Designing a minibinder against a putative tick transposon protein

The target was a putative transposon protein from ticks (Ixodidae), possibly a single domain of it.

Target sequence: MTMFNEITKHYKLQRRVYSPPHHKLNRAQSVQWRQLQTKSYRNLALLHAMYPEIYATAQCKDCKARASLEHILWECQVLNHSNENAASTDSLRARWLAVLLSSVLDDQLWAIQRAEEAARRQDLLADT

Starting binder: SKNLSKSDRKKVIKNLDMIEEYLNKLINEDLSDDEREKVEDEIQDHLIMILRIMGPSPKEGMKYLNIGMEMYMHGDDPEVFRRGLKAFEKYRQ

Predicted structure:
């Protein structure tokens, strides 16, 4: 365990500081918040890589691109095409990266709610 | 709860060694934000390979992936760090 302690110390000095879940989030929301920060939130690219016999494709259900987390949250052209309020891909990416560093409750709720909708569009429902 | 074959155990160890190599790169090199994110993605890919070998259900696999990435990315929290170590300790020799 000494190796992990030293690695964590050195990495902490050079990495972004991710805000903990706001105390008003419930437990499910707090778990989802951390999953977004760690890129382990449910998405087809990840589930296909881990469970190809259950999730036979990594392709987005809205388009044919690989449905990574980044894709379903800000890269998907179907999402941007159908929404007049959608920012450019670069602008939406910047919004997401800033939000994931935020300690503000409304920012964290925004991220969780958008992630839940994005996953729902891919037929990936949350465990309750 | 699954006992690994000798071949599967060797594959797990190889993936853990690759993760350690990428962690050493983070320590020893002055990486840009983009380079650091790429290395973090490689670490996640090796964790995915380990979890495929372990064979947990999708619910358990996603949980263990998040714990492993939390240990790596947020390891200044002793509780997160200890949870992550438990998930992987039984596969080190």
């Amino acid at each position: 365990m000494t190796m992990f302690n030293e690695i964590t110390k050195h990495y902490k000095l050079q990495r972004r500081v991710y805000s903990p879940p706001h105390h008003k989030l419930n437990r499910a929301q707090s778990v989802q918040w951390r999953q977004l920060q760690t890129k382990s939130y449910r998405n087809l690219a990840l589930l296909h890589a881990m469970y190809p016999e259950i999730y036979a494709t990594a392709q987005c259900k809205d388009c044919k691109a690989r449905a990574s987390l980044e894709h379903i949250l800000w890269e998907c052209q179907v999402l941007n095409h159908s929404n007049e309020n959608a920012a450019s891909t670069d602008s939406l990416r910047a919004r997401w990266l800033a939000v994931l560093l935020s300690s503000v409750l409304d920012d964290q709720l925004w991220a969780i709610q958008r992630a839940e909708e994005a996953a729902r569009r891919q037929d990936l429902l949350a465990d309750t | 709860s699954k006992n690994l074959s000798k071949s599967d155990r060797k594959k797990v160890i190889k993936n853990l060694d690759m993760i350690e190599e990428y962690l050493n790169k983070l320590i020893n090199e002055d990486l840009s934000d983009d380079e650091r994110e790429k290395v973090e993605d490689e670490i996640q890919d090796h964790l995915i390979m380990i979890l495929r070998i372990m064979g947990p259900s999708p619910k358990e696999g996603m949980k263990y992936l998040n714990i492993g990435m939390e240990m790596y990315m947020h390891g200044d929290d002793p509780e997160v760090f200890r949870r992550g170590l438990k998930a992987f300790e039984k596969y080190r020799q």

All structures and outcomes described here were computed, so they are predictions that no measurement has verified.

The first candidate carried the binder mutations E20->R and I48->E, which were predicted to impair binding severely. I48, on the second helix, had rested against the target's L46, A49 and M50, while E20 only grazed its M3. The model could not place the mutant reliably. A charge on that hydrophobic patch was the likelier cause, and the starting design remained the running best.

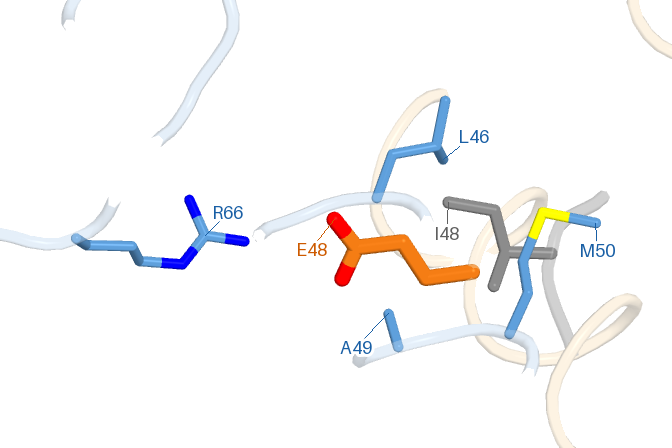
I48->E laid onto the earlier pose near the target's L46, A49 and M50, with the old side chain gray, the new one orange and target residues blue. Dashes in these pictures mark polar contacts in a single prediction; the text follows the consensus of the predictions, so the two can differ.

With I48->P and L51->I, the next candidate was expected to be a weaker binder and was dropped. Both original residues had touched the target's M50, and no dependable pose emerged without them. Proline lacks the backbone hydrogen that a helix needs, so it may have distorted this stretch.

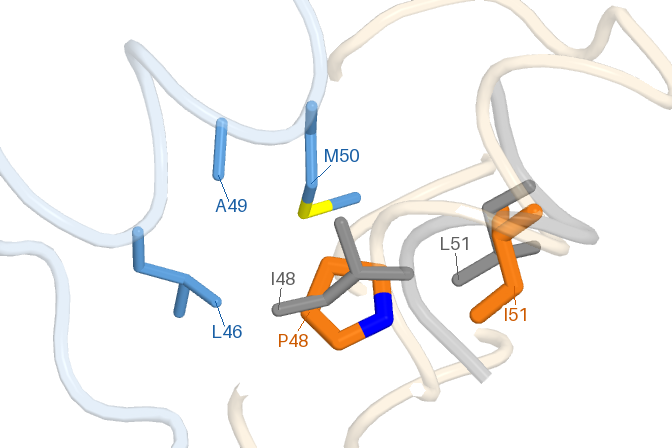
I48->P and L51->I with the target's L46, A49 and M50.

The pair I48->V and H74->I was predicted to improve binding greatly. Valine let go of the target's L46 but stayed on A49 and M50. On the binder's third helix, I74 kept the histidine's contact with the target's Y18 and also reached R34. Binder R52 gained a hydrogen bond to the target's backbone at A49. Both new side chains were nonpolar, which plausibly suited these surfaces, though neither could take sole credit. This candidate became the running best.

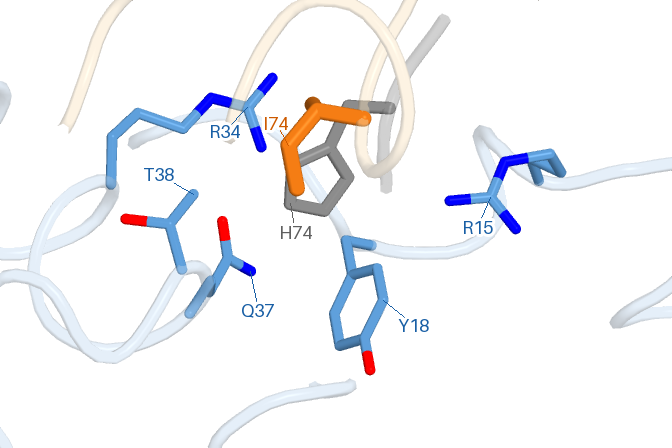
H74->I among the target's R15, Y18, R34 and T38.

Q44->M together with I74->A made binding far less likely, by the model. Q44 had hydrogen-bonded to the target's backbone at K39, and I74 had lain against its Y18 and R34. The mutant's position was uncertain, but alanine was probably too short to cover what isoleucine had. Neither mutation was kept.

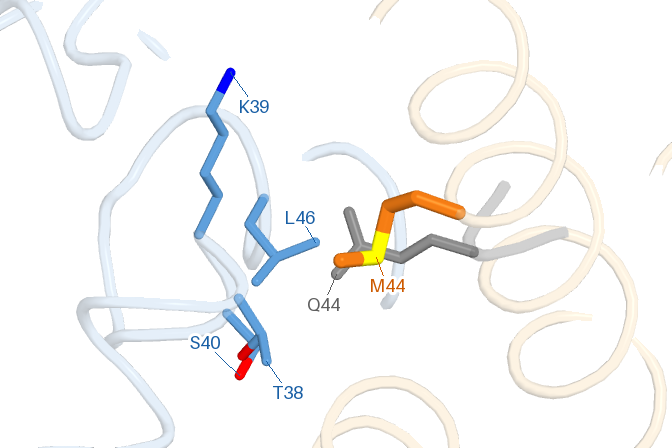
Q44->M beside the target's T38, K39, S40 and L46.

Next came V48->S and M73->Q, computed to be highly unfavorable and set aside. V48 had sat on the target's A49 and M50, and M73 on its Y18 and T38. No convincing complex formed, perhaps because two separate nonpolar contacts had turned polar at once.

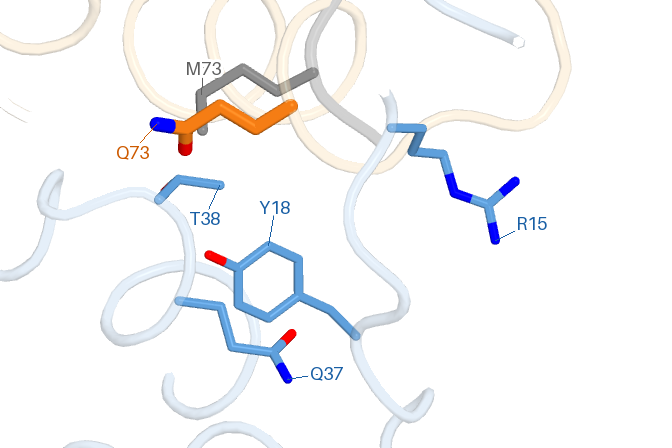
M73->Q near the target's R15, Y18 and T38.

A candidate with E20->D and Y72->M was expected to be a stronger binder. Position 20 made no lasting contact with the target before or after, and M72 only brushed the target's R15, where tyrosine had held nothing steadily. The pose shifted, however, and the backbone of binder G75 gained a hydrogen bond to R15. The benefit may have come from this reseating more than from either side chain directly. Both mutations entered the running best.

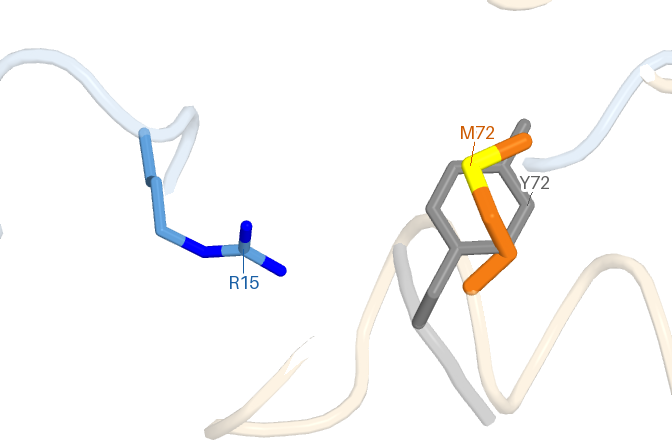
Y72->M next to the target's R15.

Combining L65->K with M73->Q was expected to hurt badly, and the pair was discarded. On the third helix, L65 had covered the target's S40 and L46, and M73 its Y18 and T38. The model found no trustworthy arrangement for the mutant. Lysine would be costly to bury against a leucine, and M73->Q had now appeared in another large setback, although never alone.

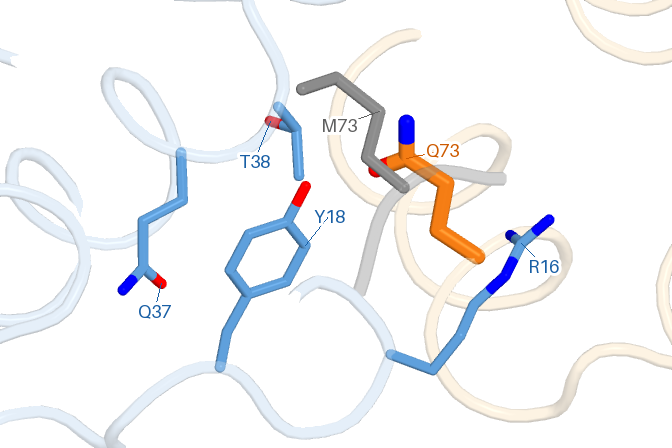
M73->Q with the target's R16, Y18, Q37 and T38.

The mutations Q44->Y and V48->R were predicted to weaken binding sharply. They replaced the hydrogen bond to the target's K39 backbone and the compact contact with its A49 and M50, and left the docking unresolved. Both residues were bulkier than before, and arginine brought a charge to a hydrophobic patch. The running best stood.

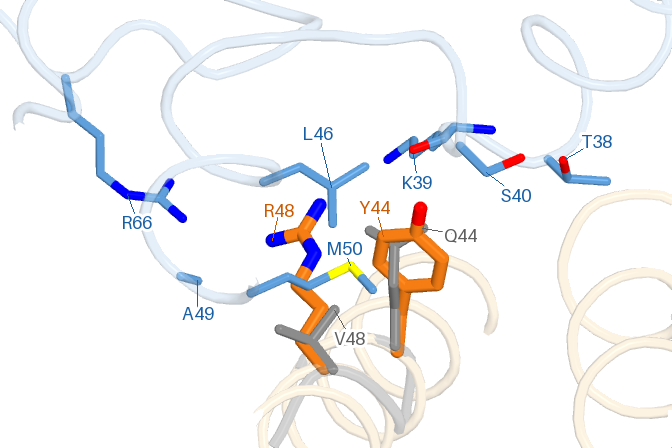
V48->R and Q44->Y laid onto the earlier pose near the target's K39, L46, A49 and M50.

D41->W with I74->Q was computed to be very unfavorable and was rejected. Tryptophan leaned on the target's K39 but gave up the aspartate's salt bridge, and binder E37 also lost its packing there. Q74 stayed on the target's Y18 and formed hydrogen bonds to R34 and, through its backbone, R15, but lacked isoleucine's contact with T38. The new hydrogen bonds apparently did not repay the lost charge pairing and nonpolar contact.

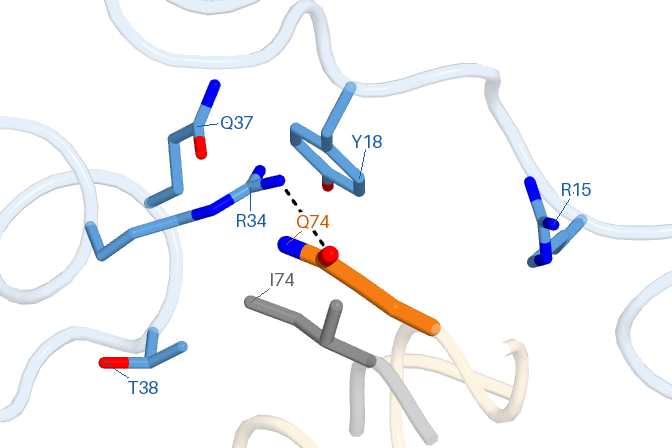
I74->Q among the target's R15, Y18, R34 and T38.

The candidate bearing E40->N and I74->V was less likely to bind, by the model, and was not retained. Binder position 40 had no stable contact in either form. Valine still met the target's Y18 and R34 but fell short of T38, and the hydrogen bond from binder G75 to the target's R15 disappeared. Although binder I27 picked up the target's I7, the result suggested that isoleucine's extra carbon mattered.

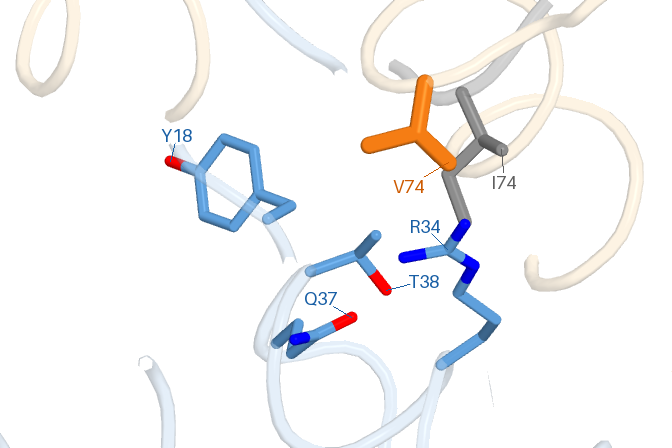
I74->V facing the target's Y18, R34 and T38.

A large loss of binding was predicted for D33->N and M73->F. Position 33 merely exchanged a glancing contact with the target's R16 for one with Q14. F73 made a backbone hydrogen bond to the target's R15 but no longer nestled against Y18 and T38. A rigid ring probably could not fit where flexible methionine had, and the running best was unchanged.

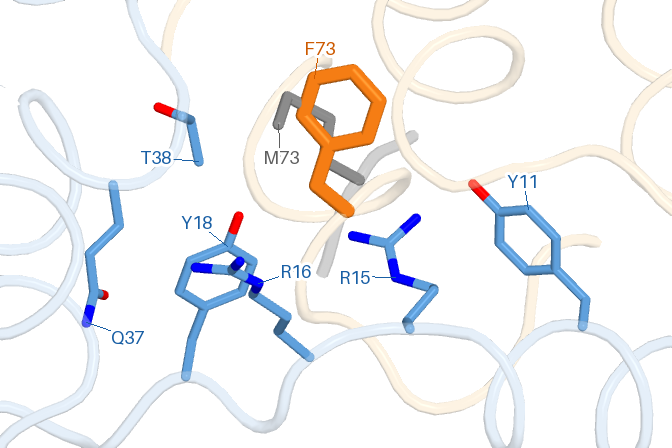
M73->F near the target's R15, Y18 and T38.

E40->Q and E70->F were expected to leave binding about the same. Position 40 again stayed clear of the target, and phenylalanine lay against the target's R34 as glutamate had. At the target's T38, binder N66 gained a hydrogen bond while I74 lost contact, changes that may have offset each other. The candidate was not adopted.

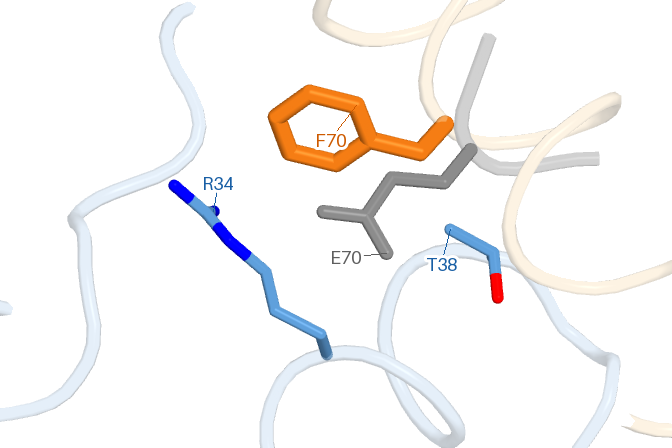
E70->F beside the target's R34 and T38.

Pairing Q44->M with P56->L was predicted to improve binding. Methionine traded the hydrogen bond to the target's K39 backbone for packing across K39, S40 and L46. In the binder's loop, L56 kept proline's backbone hydrogen bond to the target's Y51. Binder D41 also ceased to sit near the like-charged E70 of the target. The broader packing was a plausible source of the gain, though it was not isolated, and it suggested that I74->A had been the liability when Q44->M first appeared. This became the running best.

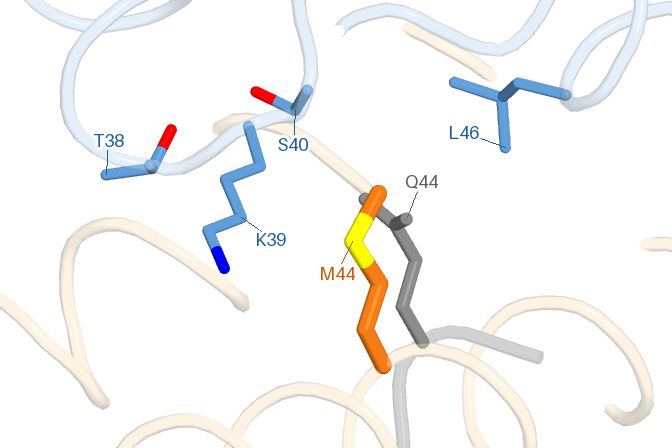
Q44->M with the target's T38, K39, S40 and L46.

The model made V48->Y with D77->T far less likely to bind, so neither was carried forward. V48 had rested on the target's M50, while D77, in a loop, had only skimmed its F4 and T8. No reliable pose remained. Tyrosine may simply have been too large for a site that had accepted valine and isoleucine.

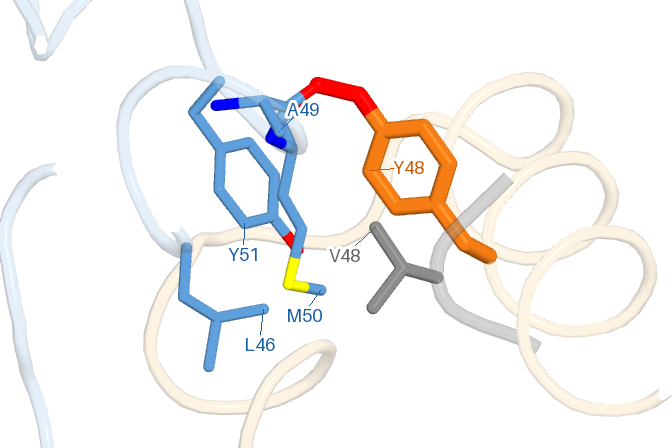
V48->Y near the target's L46, A49, M50 and Y51.

R36->W and R52->L together were expected to hurt severely and were abandoned. R36 had lain along the target's Q14 and R15, hydrogen-bonding to the Q14 backbone. R52 had done likewise along M50 and P52, bonding to the A49 backbone. The mutant could not be docked with confidence, possibly because neither replacement could reproduce arginine's long stem and hydrogen-bonding tip.

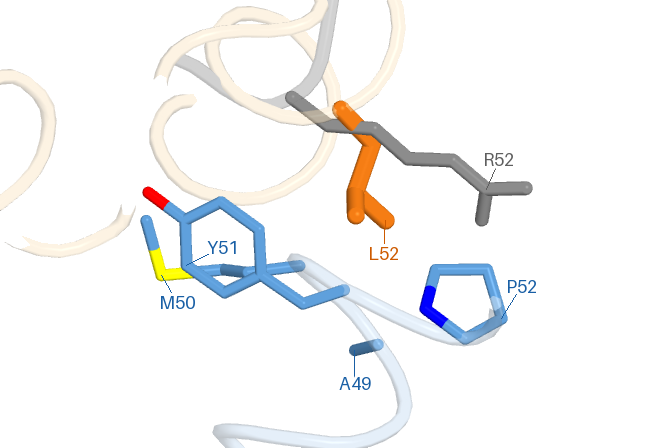
R52->L laid onto the earlier pose by the target's A49, M50 and P52.

The double mutation P58->A and E70->A was computed to be unfavorable. A58 kept the target's Y51 but lost I54. A70 gave up both packing and a salt bridge with the target's R34, and only grazed T38, where binder N66 gained a hydrogen bond and I74 lost contact. Both alanines probably left useful surface uncovered, and the running best held.

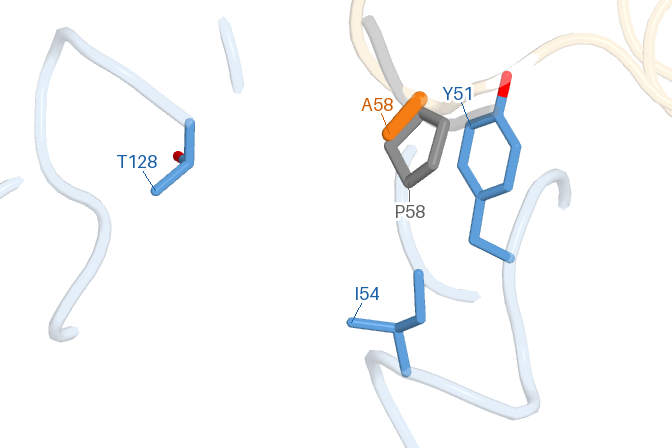
P58->A near the target's Y51 and I54.

With R52->F and D77->A, the candidate was expected to be a much weaker binder and was not kept. D77 had scarcely met the target, whereas R52 had packed against its M50 and P52 and bonded to its A49 backbone. The pose was again undetermined. A phenyl ring cannot donate that hydrogen bond, which made R52 the stronger suspect.

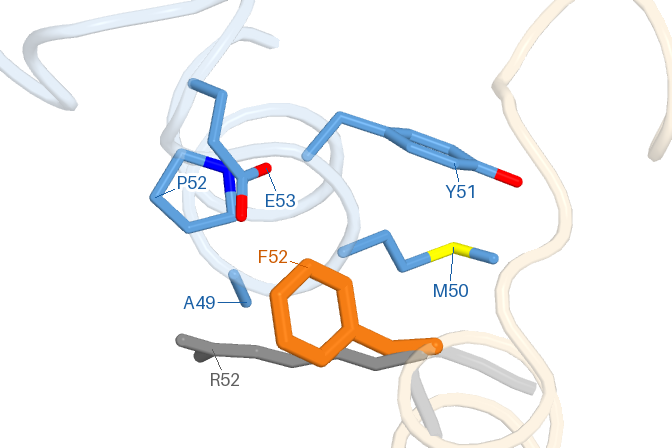
R52->F laid onto the earlier pose by the target's A49, M50 and P52.

The best design overall carried E20->D, Q44->M, I48->V, P56->L, Y72->M and H74->I. It was predicted to bind far better than the starting design, with a confidently modelled interface.

Final binder: SKNLSKSDRKKVIKNLDMIDEYLNKLINEDLSDDEREKVEDEIMDHLVMILRIMGLSPKEGMKYLNIGMEMMMIGDDPEVFRRGLKAFEKYRQ

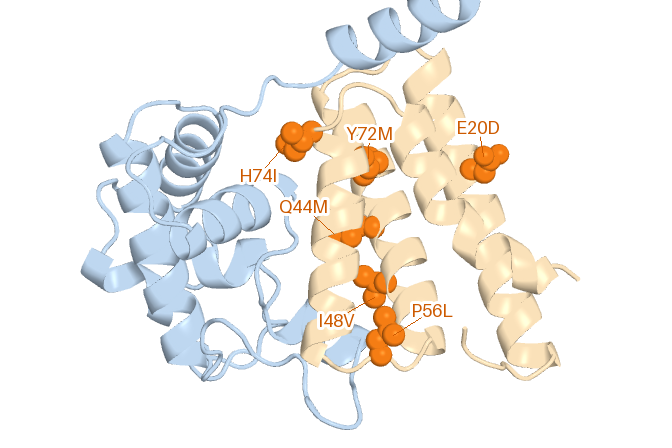
The final complex, with the target pale blue, the binder pale orange and side chains that differ from the start as orange spheres.

The predictions favored a binder that covered two main regions of this target, although the paired mutations left each position's role an inference. At the hydrophobic patch around the target's L46 and M50, they favored methionine at binder position 44, a compact branched residue at 48, and retention of L51, M62 and L65. Binder R52 added packing and a hydrogen bond to the target's backbone, and P58 met the target's Y51 and I54. Around the target's Y18, R34 and T38, the preference was for flexible methionine at binder position 73 and isoleucine at 74, with the neighboring backbone hydrogen-bonding to the target's R15.

Polar contacts completed the modelled interface. Binder E37 and D41 paired with the target's K39, D76 with its R15, and R36 reached its Q14 backbone. Binder E70 paired with the target's R34, though phenylalanine there appeared tolerable. The predictions argued against charged, polar, aromatic or proline residues at binder position 48, glutamine or phenylalanine at 73, shorter or polar residues at 74, and hydrophobic replacements for R52.